Designing a minibinder against a bacterial S24-like peptidase

How does a small protein grip a surface that mixes exposed backbone, greasy side chains and charged groups? Backbone needs hydrogen-bond partners, hydrocarbon needs cover, and any charge taken out of water needs compensation. That is the problem posed by our target, a bacterial peptidase S24-like protein.

The target sequence: MSETRINVETFKQNLNATGQDFKHNMSSEGSCSENEPYAMQVIDDSMEPEFAKGCVIVIDPTGIVRDGAYVFAIDDKDEYIFRQLRIVEGKYILVALNDDYEAIEISGMKRIEGVITQRSAGSYRPPNGKRRSYHKWYDK

The starting binder, 64 residues long: HIYFIIVGRYGVIKIDPDITYAEFILNIKKGEEGDYSEEEKELIKDFIDIAKSMFEELMKRKAQ

Structure prediction before any mutation:
Amino acid sequence: MSETRINVETFKQNLNATGQDFKHNMSSEGSCSENEPYAMQVIDDSMEPEFAKGCVIVIDPTGIVRDGAYVFAIDDKDEYIFRQLRIVEGKYILVALNDDYEAIEISGMKRIEGVITQRSAGSYRPPNGKRRSYHKWYDK
Amino acid sequence: HIYFIIVGRYGVIKIDPDITYAEFILNIKKGEEGDYSEEEKELIKDFIDIAKSMFEELMKRKAQ
């Protein structure tokens, strides 16, 4: 795993005042909290135009993994990655929607952490603040 | 409870499936009232929108 975790104390204000102390108590291995949906920000442009850099996605660890799904996965270098899954002749291929990124083969379904079910409006800011109209739901 | 988990530069949101409406609203208000940098302000707006959507889905599932 090469994802960098920033210490919560260095994030000037925890977005919830209860901070990482509460997260630590709730994040034990095998707890129900490991199966609950979670949301995170897209940090690069690899999934543009569908997922603009900076938008927030919701990941469902219990989502049904199928060909064409948008997934949060572990790539061939054991790093977390957000891609579209293509299943071709039994092979699992992680494909970026931005064609500047090369496809990555992974060993199988065990590399899939969860399926994306929602996307925020991202950096789009309509004049009248109707951000919810650009919020999108993906496959049940 | 709403939990923010920082991965890299950005936070991660999880919602306690047993959260009450009152608890959810209190957490949202605390999140909106934080002292944020300009970069953080745009992120917070998106996270709050997503948190509200996740809460609505949670309540919908409970009503079924």
């Amino acid at each position: 795993m090469s994802e960098t975790r920033i210490n919560v104390e260095t994030f000037k204000q925890n977005l919830n005042a209860t901070g990482q102390d509460f997260k630590h108590n709730m994040s034990s291995e095998g707890s129900c909290s490991e199966n609950e949906p979670y949301a995170m920000q897209v940090i690069d442009d690899s999934m543009e135009p569908e997922f603009a850099k900076g938008c927030v996605i919701v990941i469902d660890p219990t989502g049904i993994v199928r060909d064409g799904a948008y997934v949060f996965a572990i790539d061939d270098k054991d790093e977390y990655i957000f891609r579209q899954l293509r299943i071709v002749e039994g092979k699992y291929i992680l494909v970026a929607l931005n064609d500047d990124y090369e496809a990555i083969e992974i060993s199988g379904m065990k590399r899939i952490e969860g399926v994306i079910t929602q996307r925020s409006a991202g950096s789009y800011r309509p004049p009248n603040g109707k951000r919810r109209s650009y919020h999108k739901w993906y496959d049940k | 409870h709403i939990y923010f988990i920082i991965v890299g530069r950005y936070g991660v949101i999880k919602i306690d499936p047993d959260i009450t409406y009152a608890e959810f609203i209190l957490n949202i208000k605390k999140g909106e009232e934080g002292d944020y940098s300009e970069e953080e302000k745009e992120l917070i707006k998106d996270f709050i929108d997503i948190a509200k959507s996740m809460f609505e889905e949670l309540m919908k599932r409970k009503a079924q």

Every structure and outcome here is computed, and none rests on a binding measurement.

At the start, the binder's second strand pairs with the backbone of target A39, while its second helix lies across target V56, V58 and S120. Each variant is compared with the parent, the best design so far. Residues belong to the binder unless marked as the target's.

True or false: F4N would boost the binder's predicted affinity for the target.

Result: True, predicted affinity goes up. Neither residue at this first-strand position keeps a steady contact. The binder shifts, Y10 leaves target I43 and I13 stops packing against target A39, so the contacts do not explain the gain. F4N is carried forward.

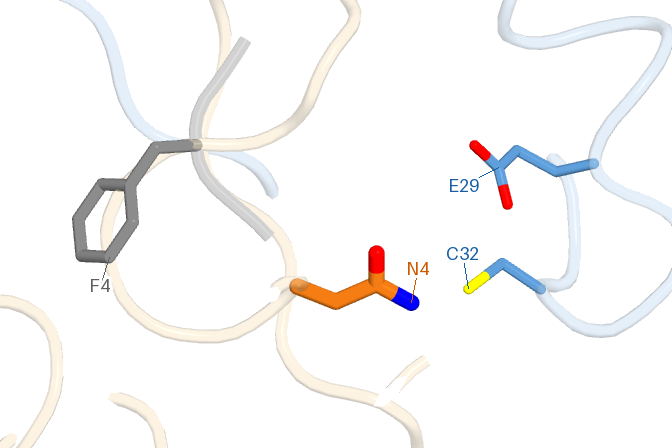
F4N near target E29 and C32, with the old side chain gray, the new one orange and target residues blue. Here and below, any dashes link polar atoms that lie close in one sampled model; the discussion ignores those that don't recur across predictions.

What happens to predicted binding if we go with V12E/Y36T/D46K?

Result: It gets much weaker, and the binder can no longer be placed reliably. In the parent, V12 lies against target F22, Y38 and M40, D46 meets target V56 and S120, and loop residue Y36 has no steady partner. A charge in the hydrophobic patch around V12 is plausibly costly, though the charge reversal at 46 may matter too.

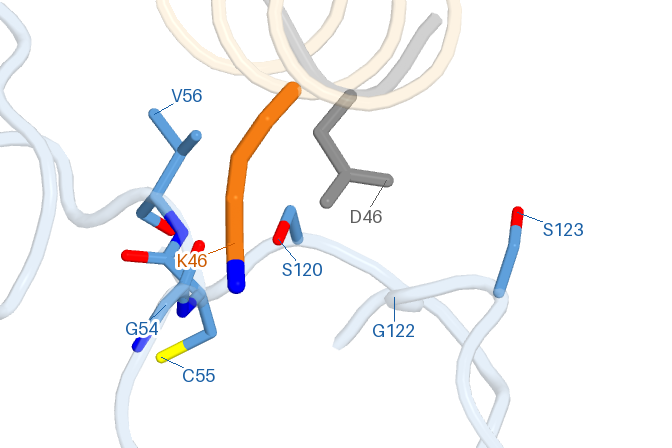
D46K overlaid on the parent's pose, with target G54, C55, V56, S120, G122 and S123.

Does G11L/I13M/L43D strengthen the binder's modelled hold on the target?

Result: Yes, it strengthens predicted binding. On the second strand, L11 brushes target A39 and M40 where glycine had no partner, and M13 keeps the backbone bond to target A39 while adding packing there. On the second helix, D43 hydrogen-bonds to target Q41, whose polar amide leucine merely rested against. The shifted pose also brings V7 onto target Y80 and Y10 onto target M40 and I43. We cannot divide the credit, and all three mutations enter the parent.

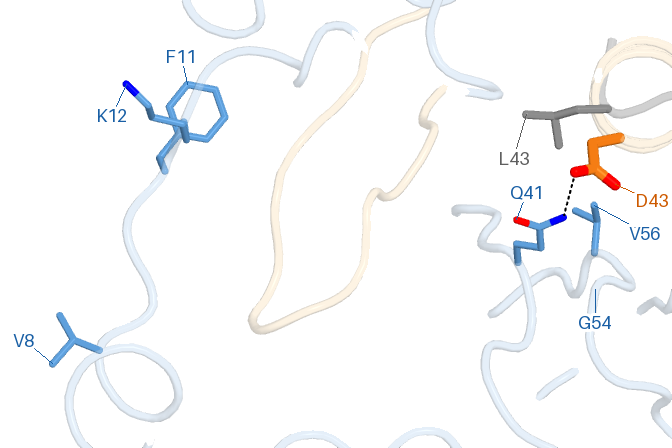
L43D among target V8, F11, K12, Q41, G54 and V56.

Briefly: D16T/Y36E and predicted binding?

Result: Impairs it severely, leaving no dependable pose. Neither loop residue has a steady target contact in the parent, so the interface offers no explanation.

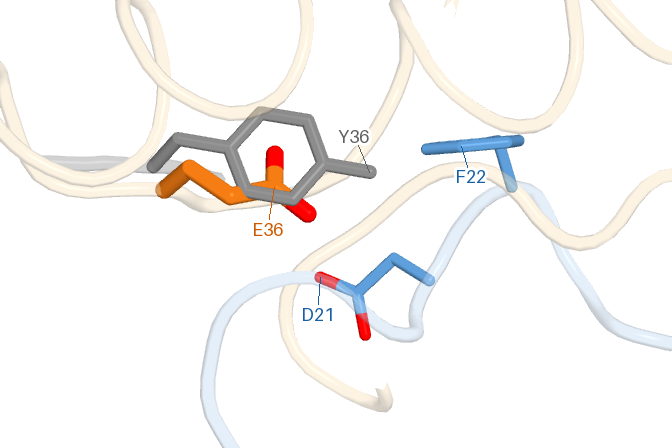
Y36E overlaid on the parent's pose, near target D21 and F22.

Consider G8A/I44E. Does it raise, lower or preserve predicted binding?

Result: Lowers it sharply, and the binder's placement becomes uncertain. In the parent, G8 only grazes target Y80 and helix residue I44 has no steady partner. Perhaps the turn between the strands needs glycine's flexibility, or a charge at 44 unsettles the fold.

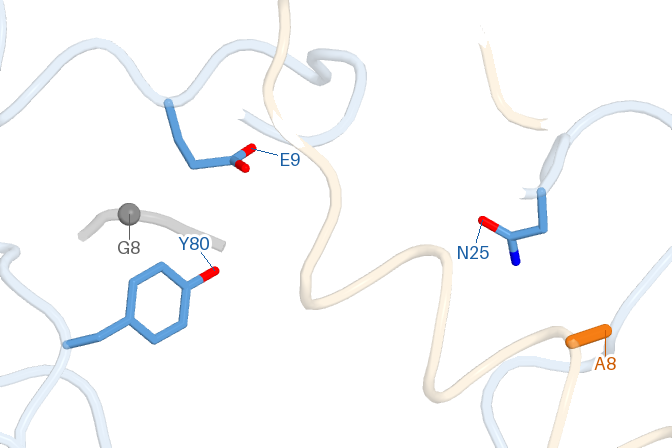
G8A overlaid on the parent's pose, near target E9, N25 and Y80.

True or false: V7Q/R9K/E40A would boost computed affinity.

Result: False; computed affinity goes down. Q7 loses valine's packing against target Y80, and Y10 leaves that ring as the binder shifts. Positions 9 and 40 have no steady contact before or after, which suggests that the polar side chain at 7 is the trouble.

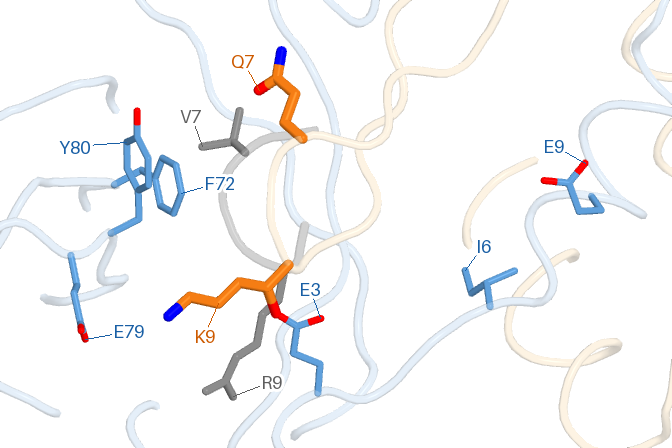
R9K and V7Q with target E3, I6, E9, F72, E79 and Y80.

What happens if we go with E42V/E57Y?

Result: Predicted binding gets weaker. On the second helix, position 42 only skims target R125 either way, but Y57 gives up glutamate's packing against target W137. A new salt bridge from R61 to target E36 apparently does not compensate.

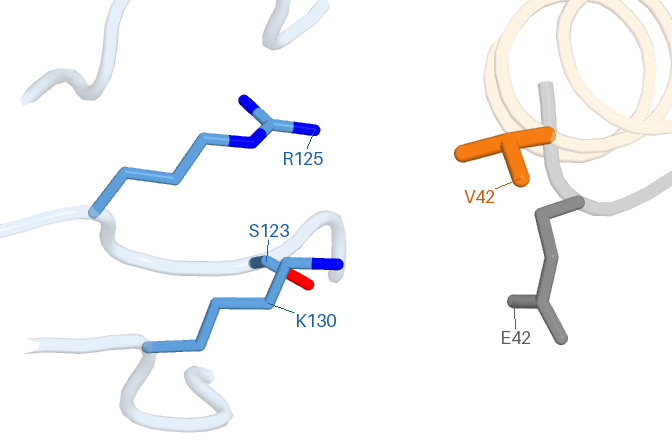
E42V near target S123, R125 and K130.

Does Y3N/N27W/D43E strengthen predicted binding?

Result: No, it gets weaker. Position 3 stays marginal, and W27 on the first helix gains packing against target F11 and L15. However, E43, one carbon longer than aspartate, loses the hydrogen bond to target Q41, which may outweigh that gain.

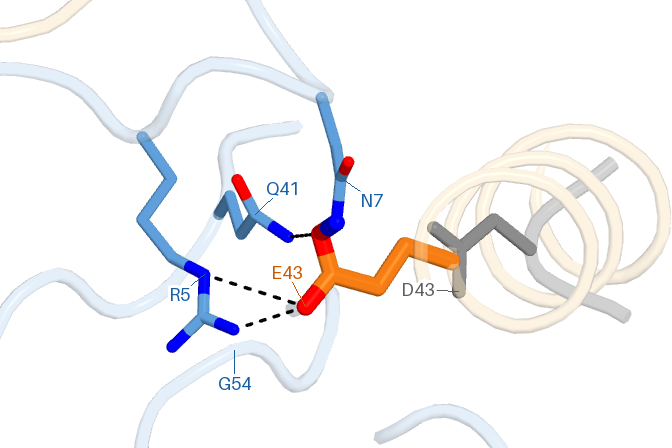
D43E with target R5, N7, Q41 and G54.

Briefly: G8D/I15F and modelled binding?

Result: Impairs it greatly. D8 loses glycine's light touch on target Y80, and F15 scarcely reaches target E36. Beside the turn, V7 comes off target Y80 and Y10 off target M40 and I43. Both replacements of G8 fit a need for glycine there, although neither is tested alone.

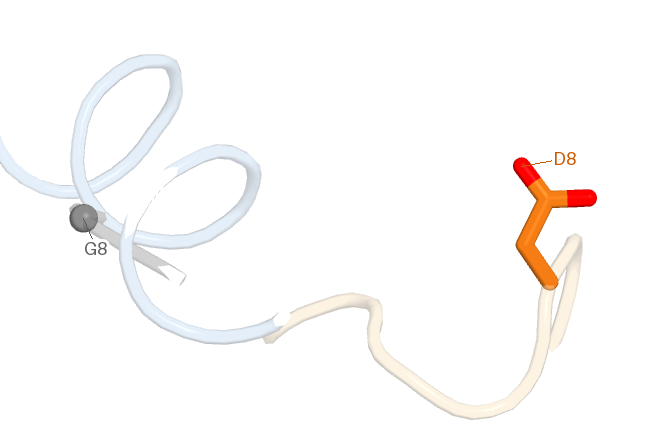
G8D, with the parent overlaid on the new pose and no target residue near enough to draw.

Consider N4F/G31L. Does it raise, lower or preserve predicted binding?

Result: Raises it greatly. N4 only grazes the target and G31, on the first helix, has no steady contact, whereas F4 and L31 both settle against target F11 and L15. The binder shifts, adding packing from I6 to target V8 and from D46 to target V56, plus a backbone hydrogen bond from L11 to target Q41. Covering the hydrophobic face of a target helix likely drives the gain. Since asparagine beat phenylalanine earlier, F4 may help only in this new setting, or L31 may do most of the work. This variant becomes the parent.

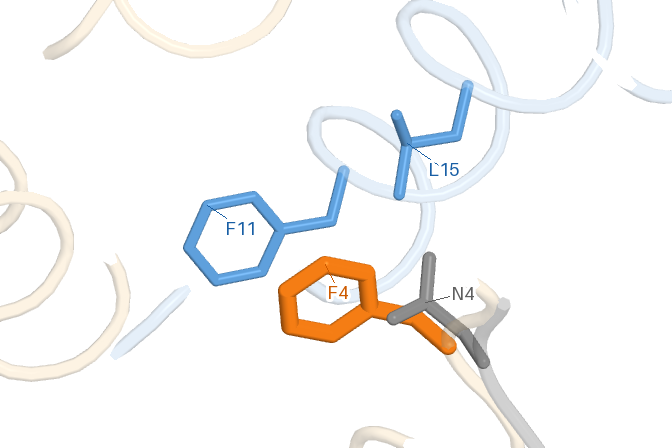
N4F beside target F11 and L15, with the old binder overlaid on the new pose.

True or false: I6L/Y10V/Y36L would boost expected affinity.

Result: False; expected affinity goes down. L6 slips off target V8. V10 keeps target M40 and I43 but no longer reaches the rings of target F72 and Y80. L36 loses tyrosine's packing against target T10 and F11 and its hydrogen bond to target N14. Any of these losses could contribute.

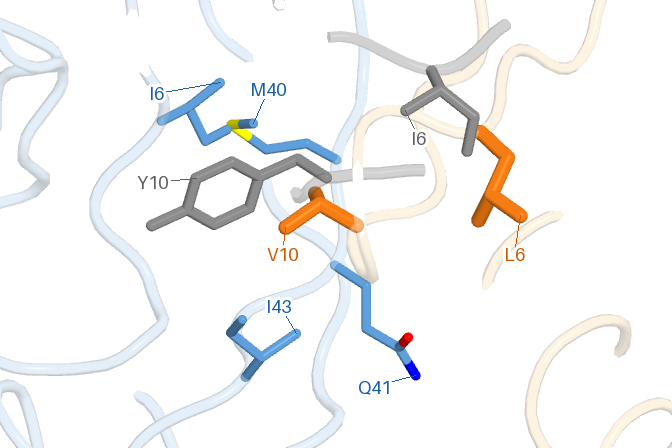
Y10V and I6L with target I6, M40, Q41 and I43, the parent overlaid on the new pose.

What happens if we go with I2R?

Result: Predicted binding gets much weaker. I2, on the first strand, rests against target L15, while arginine only brushes target N16 and F22. Despite some new contacts elsewhere, L11 loses its backbone bond to target Q41. This lone mutation suggests that a long, charged side chain is a poor cover for that leucine.

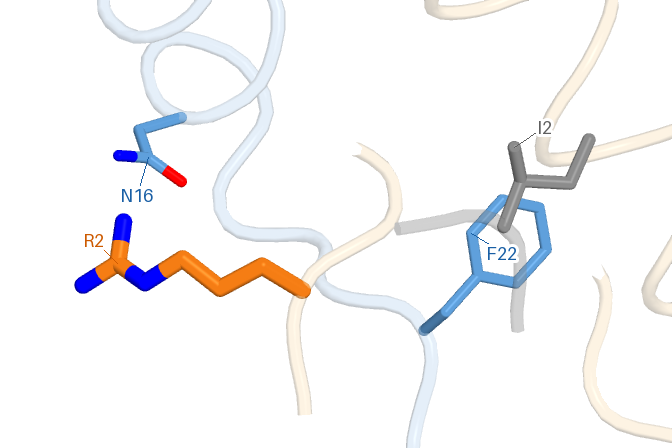
I2R near target N16 and F22, with the parent overlaid on the new pose.

Does E39H/F47R strengthen modelled binding?

Result: No, it gets weaker. Both positions lie on the second helix. H39 forfeits glutamate's salt bridge to target R5. R47 stays against target F11 and hydrogen-bonds to target Q41, but loses phenylalanine's contact with target V56. The new bond seems not to repay the lost charge pair and packing.

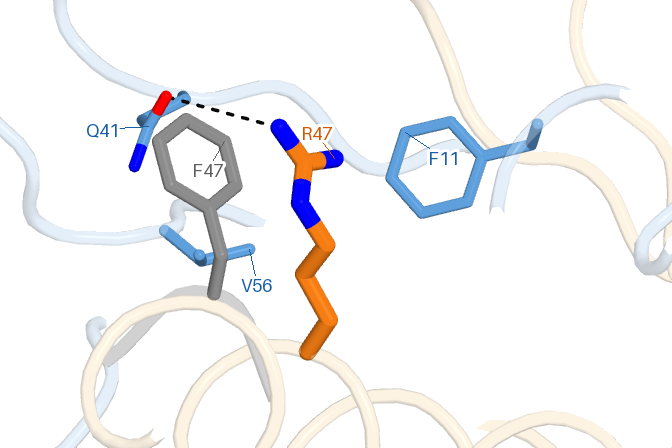
F47R among target F11, Q41 and V56.

Briefly: M13L/F47N and predicted binding?

Result: Impairs it badly. L13 retains the backbone bond to target A39 but not the packing. Small, polar N47 only skims target I6 and V56, where phenylalanine spans target F11, Q41 and V56. L11 also loses its backbone bond. An underfilled interface is the likely cost.

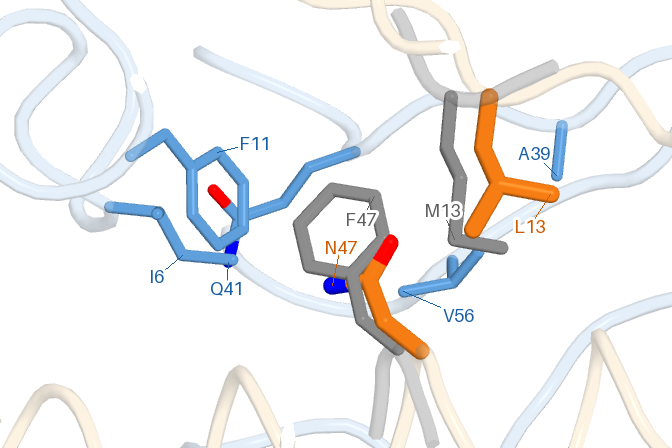
F47N and M13L with target I6, F11, A39, Q41 and V56.

Consider S53E. Does it raise, lower or preserve computed binding?

Result: Roughly preserves it. This second-helix position trades a hydrogen bond to target Q118 for packing against target H135, apparently an even exchange. The parent keeps serine.

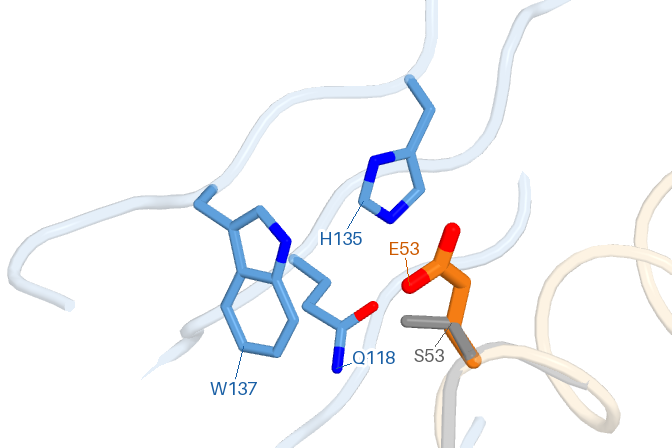
S53E near target Q118, H135 and W137.

True or false: H1N would boost predicted affinity.

Result: False; predicted affinity stays about level. Asparagine drops histidine's contact with target F22, so that contact at the chain's tip seems dispensable. The parent is unchanged.

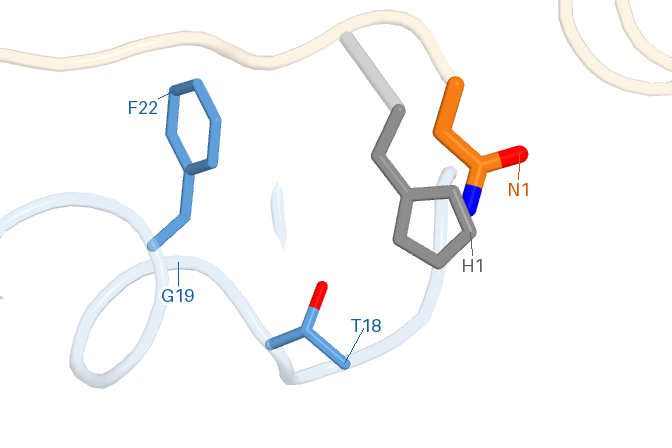
H1N near target T18, G19 and F22.

What happens if we go with Y10F/L11H?

Result: Modelled binding gets weaker. F10 keeps tyrosine's partners, target M40, I43, F72 and Y80. H11 holds target V8 but loses target I6 and F11 and the backbone bond to target Q41. That points toward the more polar histidine as the cause, without isolating it.

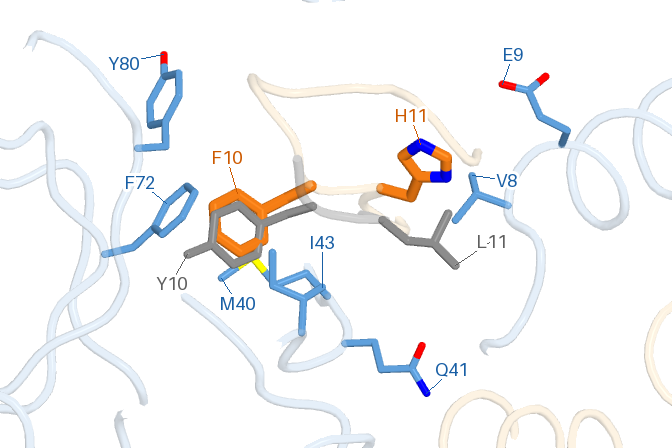
Y10F and L11H with target V8, E9, M40, Q41, I43, F72 and Y80.

Does V7I/R9K strengthen predicted binding?

Result: No, it stays about the same. I7 still meets target Y80, and K9, like arginine, lies against target I43. Both swaps conserve the side chain's chemistry, and neither is carried forward.

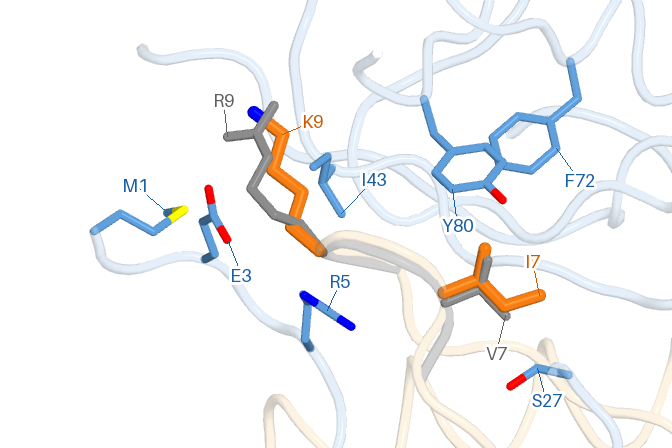
R9K and V7I with target M1, E3, R5, S27, I43, F72 and Y80.

Briefly: M13I/D43E/S53E and expected binding?

Result: Impairs it heavily. I13 keeps its backbone bond but moves its packing from target A39 to target F11. E43 retains aspartate's salt bridge to target R5 yet again loses the hydrogen bond to target Q41, and L11's backbone bond goes too. E53 makes the same trade that was neutral alone, so suspicion falls on positions 13 and 43.

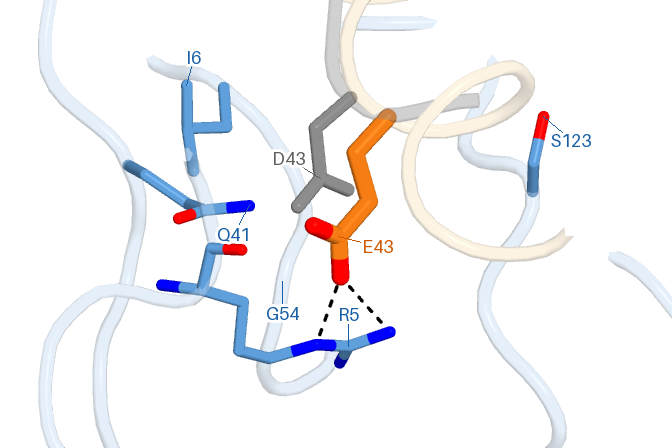
D43E with target R5, I6, Q41, G54 and S123.

The best design overall is the N4F/G31L variant, predicted to bind far better than the start and with a confidently modelled interface. Position 4 is back to phenylalanine, so its net mutations are G11L/I13M/G31L/L43D.

Its sequence: HIYFIIVGRYLVMKIDPDITYAEFILNIKKLEEGDYSEEEKEDIKDFIDIAKSMFEELMKRKAQ

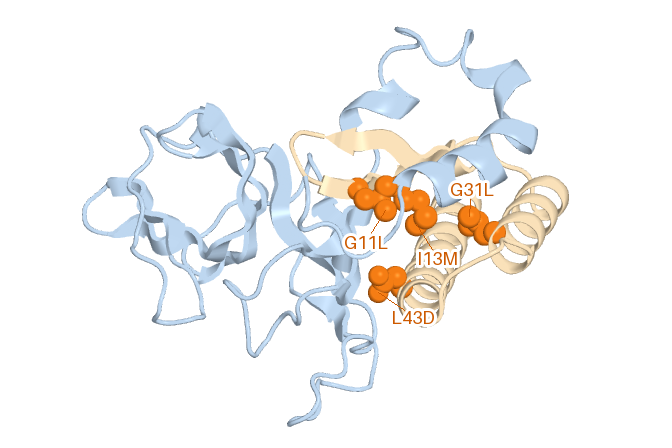
The whole final complex, target pale blue and binder pale orange, with side chains that differ from the start as orange spheres.

So what does this target want? The predictions favor a second strand that pairs with the backbone of target A39 and Q41, carrying an aromatic ring at 10, leucine at 11, a nonpolar residue at 12 and methionine at 13. They favor hydrophobic cover for target F11 and L15 from I2, F4 and L31, supported by Y36, and a branched hydrocarbon at 7 against target Y80. On the second helix, they favor phenylalanine at 47, an acid at 39 for target R5, and aspartate at 43, which engages both target R5 and Q41.

Positions 1 and 53 tolerate the swaps tried, and position 9 accepts lysine alongside V7I. The predictions argue against charged or polar replacements at 2, 7, 11, 12 and 47, against lengthening D43 and against replacing G8, though among these warnings only I2R rests on a mutation tested alone.